# Reading a minibinder's interface with UreE

Target, urease accessory protein UreE from Alphaproteobacteria: MQRVTTFIPAGAESGPVSGHVELTHDARHLRRKALKLADGGAVMLDLKEAVLFASGDRLVLEDGALIEIVAAPEELYEIRARDGLHIIELAWHLGNRHLPAQIETDRILILRDHVIRQMLNGLGATVSEIVAPFQPVRGAYHGDHHHDHGHGDHDHHGHHHHHD

Starting minibinder, 80 residues: SDEEEDEALARRGRRLVAAFEALLRDRAAGRGGSRRARREFRRVDPELFMVYQEMKRRRLSDPAKRRLYRRMERALIRGL

Folding the sequences together gives this model.
Amino acid sequence: MQRVTTFIPAGAESGPVSGHVELTHDARHLRRKALKLADGGAVMLDLKEAVLFASGDRLVLEDGALIEIVAAPEELYEIRARDGLHIIELAWHLGNRHLPAQIETDRILILRDHVIRQMLNGLGATVSEIVAPFQPVRGAYHGDHHHDHGHGDHDHHGHHHHHD
Amino acid sequence: SDEEEDEALARRGRRLVAAFEALLRDRAAGRGGSRRARREFRRVDPELFMVYQEMKRRRLSDPAKRRLYRRMERALIRGL
């Protein structure tokens, strides 16, 4: 099983990919893990620091082959609003609860949650169940190289990632 | 270990839901409007929601933890 220690970000130029792995949003925050490829093979991810992978990121194998990370379809709510001000208000409420959200001009997508559906209904939103890839907006500090915050232990009360 | 983390999460969830349920009882009794009561509500509600979301993500199989999860869900909805 080949090792992966680097990747090419989505949108950067590269050669053709030779395979892919489909991962839901929660499964794309990775540092060290064996990943099962769509064709049944496997690669060992072994990064120095954890990465929240985006759909279109390409893992670089030891032999130079590229394996694409693809956002797997998952159960989402599609949220639509009455108008442009209303969708902004809805996004604010979702952000206030720190929910990952994919924000588009005319809709918002979130992972399904019964409590949040009740909130959205009370705010006058139109909520539908869909199955689609989920690519929430990145946090303001995503990709920030202040990774010198060196707390890699299980003290997660002051951090935004898991150490299981 | 994952088991230790699940138990720590559940202990935190039990404390938070109990505190939140007390706030809801006070609100139902007409004691929820003070500045102090509103401040406590704003403190407990998001922490309870965070723990609730994490327990959902972990797909807990233990019956006691599933009961705790449903209790948290009911409380959060009542607080809306």

The site on UreE combined a hydrophobic patch (Leu99, Val115, Ile116, Met119) with polar and charged neighbours (Arg97, Arg112, Asp113, His114, Gln118). Throughout, residues numbered above 80 are the target's, and the rest are the binder's.

From the binder's second helix, Phe49 rested against Leu99, Asp113, Val115 and Ile116, while Tyr52, Gln53 and Lys56 gathered around Asp113. Glu73, Leu76 and Ile77 on the third helix, together with terminal Leu80, covered His114, Val115, Gln118 and Met119.

All structures and binding outcomes here were computed, and none was tested experimentally.

## 1. Positions 18, 40 and 65

The first design put glutamate in place of Ala18, arginine in place of Glu40 and glutamine in place of Lys65, one on each helix and none in steady contact with UreE. Together, the swaps increased predicted affinity and were carried forward. The new residues made no steady contacts either, and Tyr52 stopped touching Asp113, so the contacts did not explain the gain.

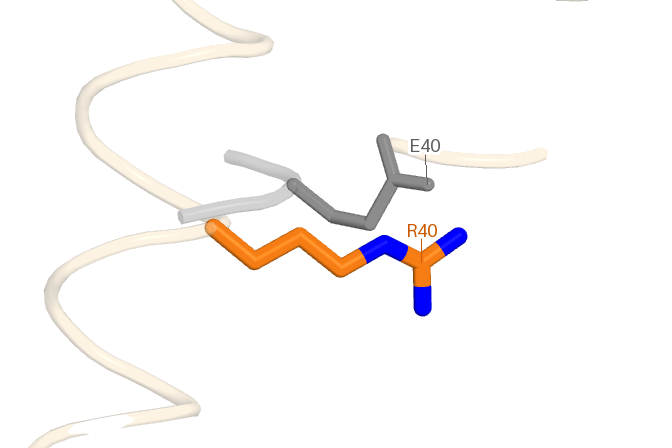
Arginine (orange) in place of Glu40 (gray), with no target residue (blue in other close-ups) near enough to draw. Throughout, dashed lines are the polar contacts of just the one model drawn; a bond that most other predictions lack is treated as absent in the text.

## 2. Positions 45, 57, 73 and 76

This design had phenylalanine in place of both Asp45 and Leu76, alanine in place of Arg57 and leucine in place of Glu73. On the second helix, Asp45 had formed a salt bridge with Arg97 and Arg57 had no steady partner; Glu73 had touched His114, and Leu76 had touched Val115. The model estimated that binding diminished sharply, and it could not place the binder reliably. Losing the salt bridge or crowding Val115 may have contributed.

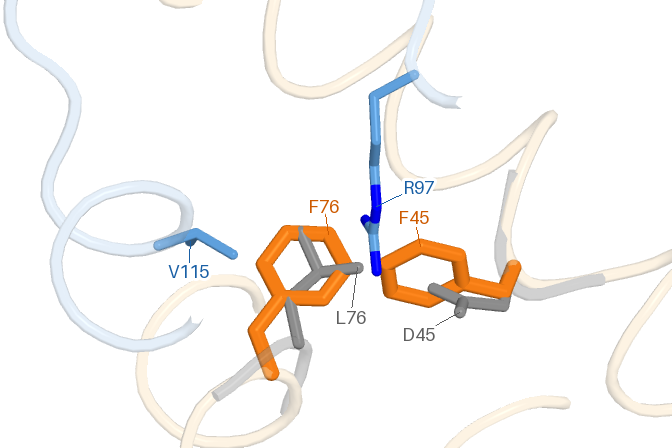
Phenylalanines in place of Asp45 and Leu76, overlaid on the earlier pose beside target Arg97 and Val115.

## 3. Position 80

Phenylalanine went in place of Leu80, which had lain against Gln118 and Met119. The variant was predicted to bind less tightly than the best design so far. The ring kept Met119 and reached Arg97 and Val115 but left Gln118, and Lys56 lost its hydrogen bond to the Arg112 backbone. Leucine's smaller, branched shape probably fitted better.

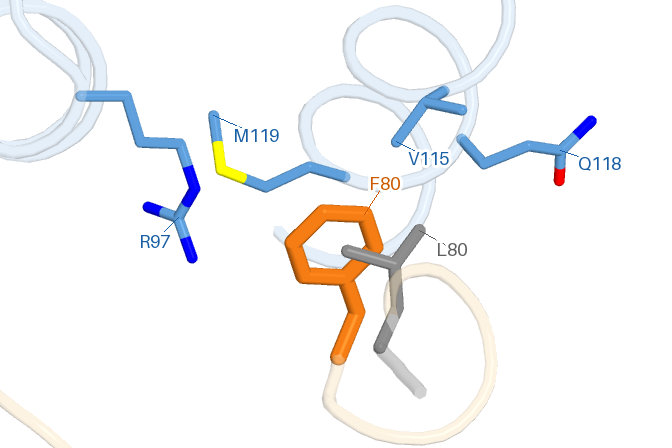
Phenylalanine in place of Leu80, with target Arg97, Val115, Gln118 and Met119.

## 4. Position 73

Next came tryptophan in place of Glu73, the neighbour of His114. As a result, predicted affinity fell. The indole lay against Val115 instead and the binder shifted, bringing Met50 against His98 and letting Tyr52 hydrogen-bond to Asp113. Those additions apparently did not make up for removing a polar partner from His114.

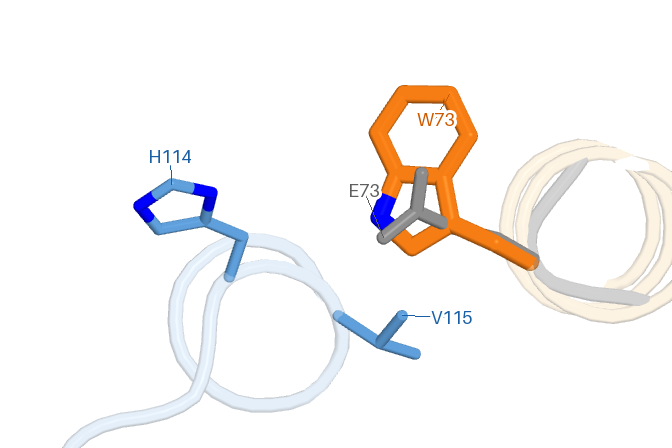
Tryptophan in place of Glu73 near target His114 and Val115, with the old binder overlaid on the new pose.

## 5. Positions 45, 49, 53 and 80

The swaps were tyrosine in place of Asp45, histidine in place of Phe49, and lysine in place of both Gln53 and Leu80. Asp45 had paired with Arg97, Gln53 had hydrogen-bonded to Asp113, and Phe49 and Leu80 had covered the hydrophobic patch. The combination rendered the binder far less potent at binding in the model, with no dependable placement. Making two hydrophobic contacts polar was a plausible cause, though no swap was isolated.

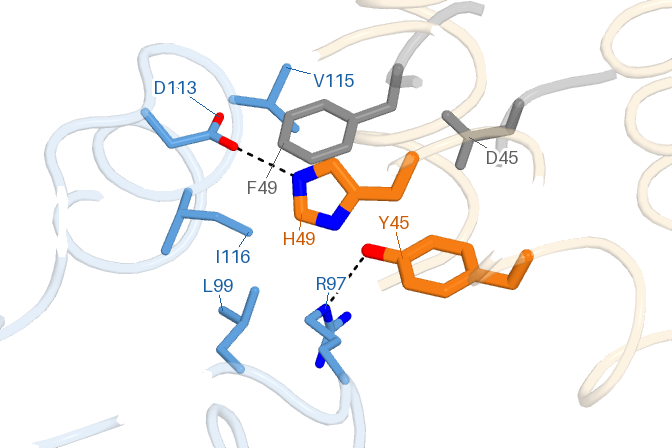
Histidine in place of Phe49 and tyrosine in place of Asp45, with target Arg97, Leu99, Asp113, Val115 and Ile116.

## 6. Position 57

Phenylalanine went in place of Arg57, which had no steady contact with the target. This single swap greatly decreased predicted affinity and left the binder's position uncertain. The contacts offered no explanation; perhaps this part of the second helix needed a charged or water-friendly side chain.

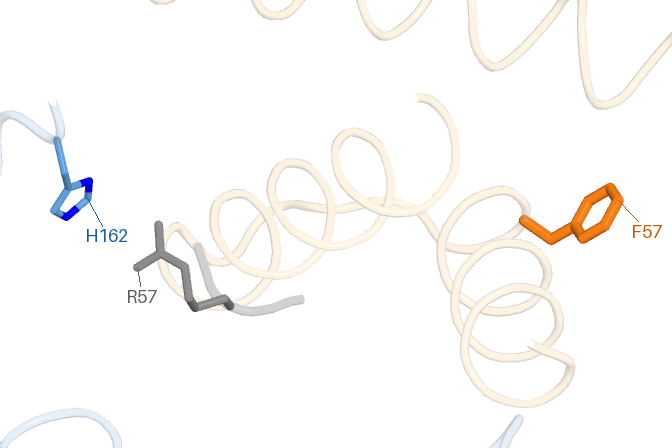
Phenylalanine in place of Arg57, overlaid on the earlier pose near target His162.

## 7. Positions 2, 49 and 56

This design carried tyrosine in place of both Asp2 and Phe49, and aspartate in place of Lys56. Asp2, on the first helix, had no steady partner; Phe49 had touched Arg97 and the hydrophobic patch; Lys56 had bonded to the Arg112 backbone and formed a salt bridge with Asp113. The model estimated much weaker binding and found no trustworthy arrangement. Aspartate may have repelled Asp113, and burying a hydroxyl at position 49 may also have been costly.

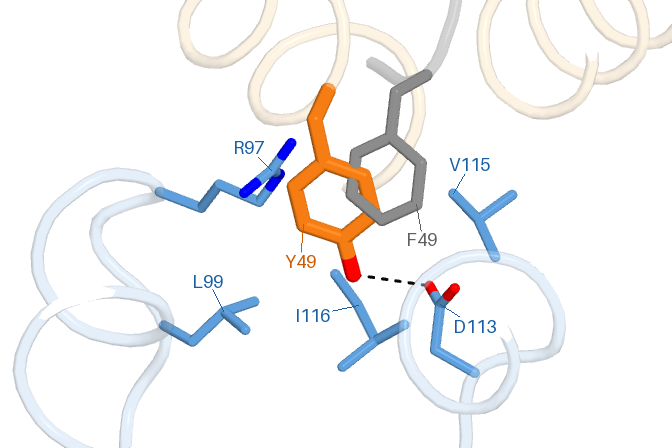
Tyrosine in place of Phe49, with target Arg97, Leu99, Asp113, Val115 and Ile116.

## 8. Positions 52, 56, 73 and 80

Leucine went in place of both Tyr52 and Lys56, arginine in place of Glu73 and alanine in place of Leu80. Their partners had included Val115, Asp113, His114 and Met119, respectively. The variant was predicted to bind far less tightly than the best design so far, and its docking was unresolved. Removing lysine's charge while shrinking two packing side chains likely stripped away too much.

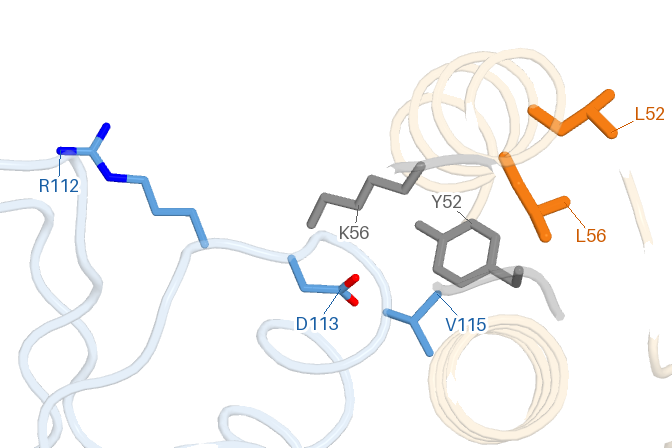
Leucines in place of Tyr52 and Lys56, overlaid on the earlier pose with target Arg112, Asp113 and Val115.

## 9. Positions 56, 57, 73 and 80

Here serine stood in place of Lys56, valine in place of both Arg57 and Leu80, and aspartate in place of Glu73. Lys56 had held Arg112 and Asp113, Glu73 had met His114, and Leu80 had met Gln118 and Met119; Arg57 lacked a steady partner. Much predicted affinity was lost as a result, and no reliable complex emerged. Serine could not replace lysine's salt bridge, although the other swaps might also have mattered.

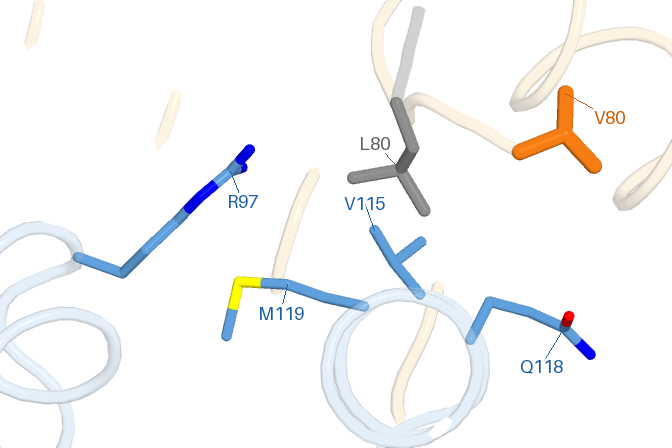
Valine in place of Leu80, overlaid on the earlier pose with target Arg97, Val115, Gln118 and Met119.

## 10. Positions 49, 53 and 56

Methionine in place of Phe49 altered the contact with the hydrophobic patch, while asparagine in place of Gln53 and arginine in place of Lys56 altered two partners of Asp113. The swaps rendered the binder much weaker in prediction, without a credible bound position. Each preserved broad chemical character, suggesting that shape and reach mattered at one or more of these positions.

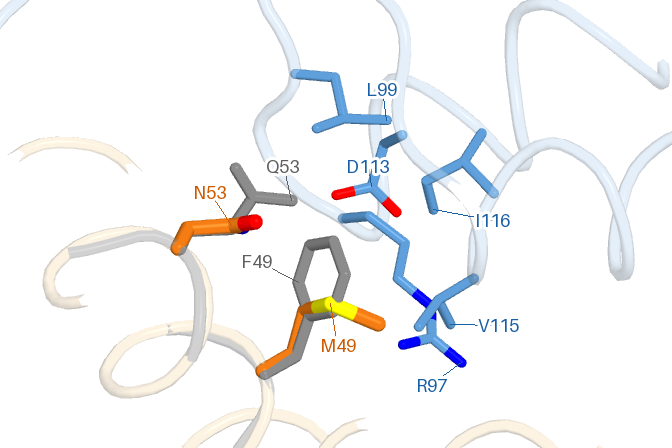
Methionine in place of Phe49 and asparagine in place of Gln53, overlaid on the earlier pose with target Arg97, Leu99, Asp113, Val115 and Ile116.

## 11. Position 53

Arginine went in place of Gln53, which had hydrogen-bonded to Asp113. The swap decreased predicted affinity. Rather than pairing with the aspartate, arginine leaned on Leu99, while Met50 met His98. It was probably too long to reproduce glutamine's bond, despite its complementary charge.

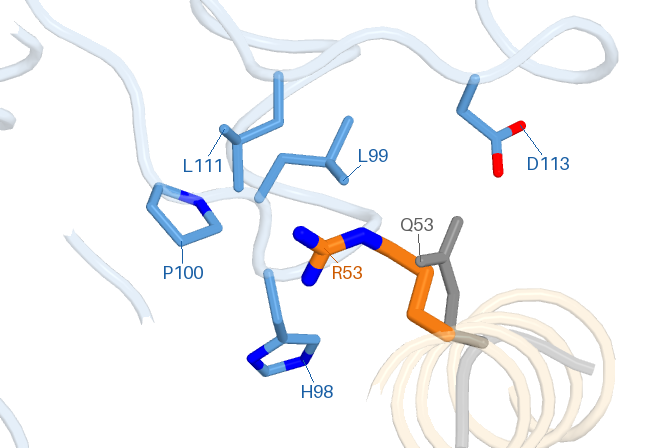
Arginine in place of Gln53, with target residues including His98, Leu99 and Asp113.

## 12. Position 8

Glutamate went in place of Ala8, a first-helix residue with no steady target contact. The model estimated that this boosted binding, and the swap was kept. Glu8 found no lasting partner on UreE either, so the benefit was presumably indirect.

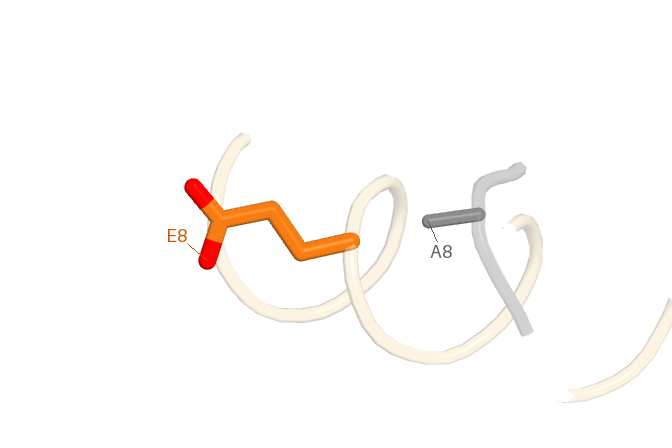
Glutamate in place of Ala8, with no target residue near enough to draw.

## 13. Position 14

Glutamate went in place of Arg14, also on the first helix and without a steady target contact. The variant was predicted to bind about as tightly as the best design so far and was not kept. The binder shifted, but Glu14 remained unengaged. Simply adding negative charge did not appear to be enough.

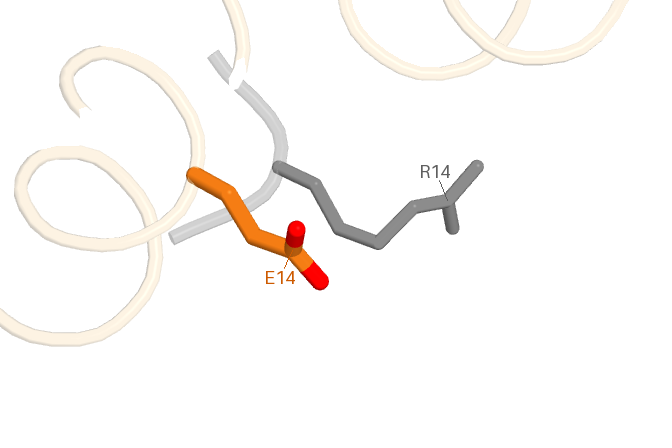
Glutamate in place of Arg14, with no target residue close enough to show.

## 14. Positions 3, 46, 50 and 73

This design put aspartate in place of Glu3, Pro46 and Glu73, and alanine in place of Met50. Only Glu73 had a steady contact, with His114. Predicted affinity was gained as a result, and all four swaps were kept. Asp73 stayed against His114 and added a hydrogen bond to it, Asp46 grazed Arg97, and Asp3 and Ala50 had no steady partners. The shorter acid may have aligned better with the histidine, and replacing proline may have steadied the second helix, but no single swap could be credited.

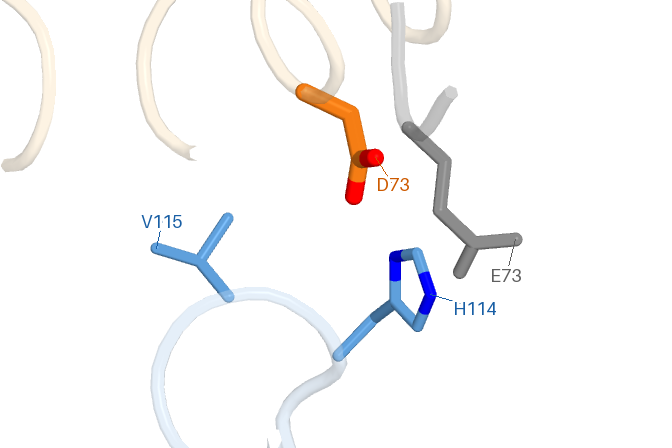
Aspartate in place of Glu73, with target His114 and Val115.

## 15. Positions 43, 73 and 80

Glutamate went in place of Arg43, threonine in place of Asp73 and arginine in place of Leu80. Arg43, on the second helix, had brushed His162; Asp73 had bonded to His114; Leu80 had covered Gln118 and Met119. The swaps rendered the binder far less potent at binding in the model.

Glu43 had no steady contact, Thr73 only skimmed Val115, and Arg80 kept Met119 but sat near the positive Arg97. The binder shifted: Tyr52 gained packing and a hydrogen bond with Asp113, Phe49 and Gln53 lost their interactions with it, and Ile77 left His114. Charge repulsion and the missing histidine bond were likely contributors.

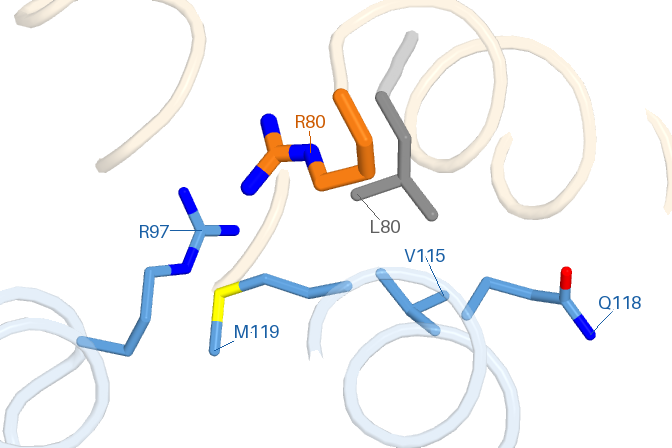
Arginine in place of Leu80, with target Arg97, Val115, Gln118 and Met119.

## What UreE wants from a binder

Design 14 was the best overall, with far better predicted binding than the start. It carried Asp3, Glu8, Glu18, Arg40, Asp46, Ala50, Gln65 and Asp73, and its interface was modelled with confidence.

Final sequence: SDDEEDEELARRGRRLVEAFEALLRDRAAGRGGSRRARRRFRRVDDELFAVYQEMKRRRLSDPAQRRLYRRMDRALIRGL

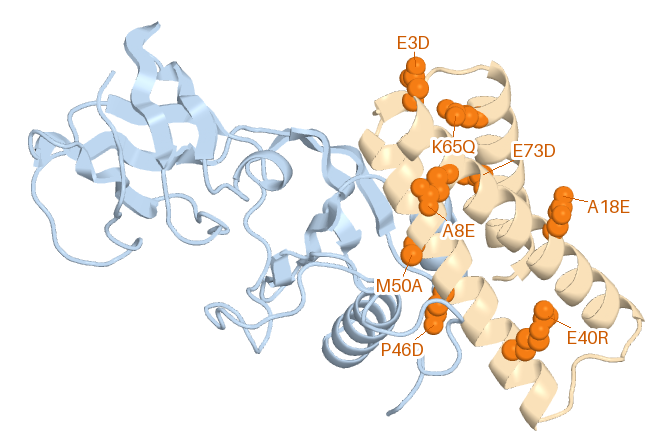
The final complex, with the target pale blue, the binder pale orange and side chains that differ from the start as orange spheres.

The predictions favored a hydrophobic centre: phenylalanine at 49 over Leu99, Val115 and Ile116, with Tyr52, Leu76 and Ile77 around Val115 and leucine at 80 against Gln118 and Met119. Around it, they favored polar partners of suitable length: aspartate at 45 for Arg97, glutamine at 53 and lysine at 56 for Asp113, and aspartate at 73 for His114. Several of these preferences rested on combined swaps, and Ile77 was never varied.

The predictions disfavored aromatic swaps at 57, 73 and 80, arginine at 53, and every combination that replaced Phe49 or Lys56 or put a positive charge at 80. They favored keeping the central contacts intact while adjusting the rim and the residues beyond it.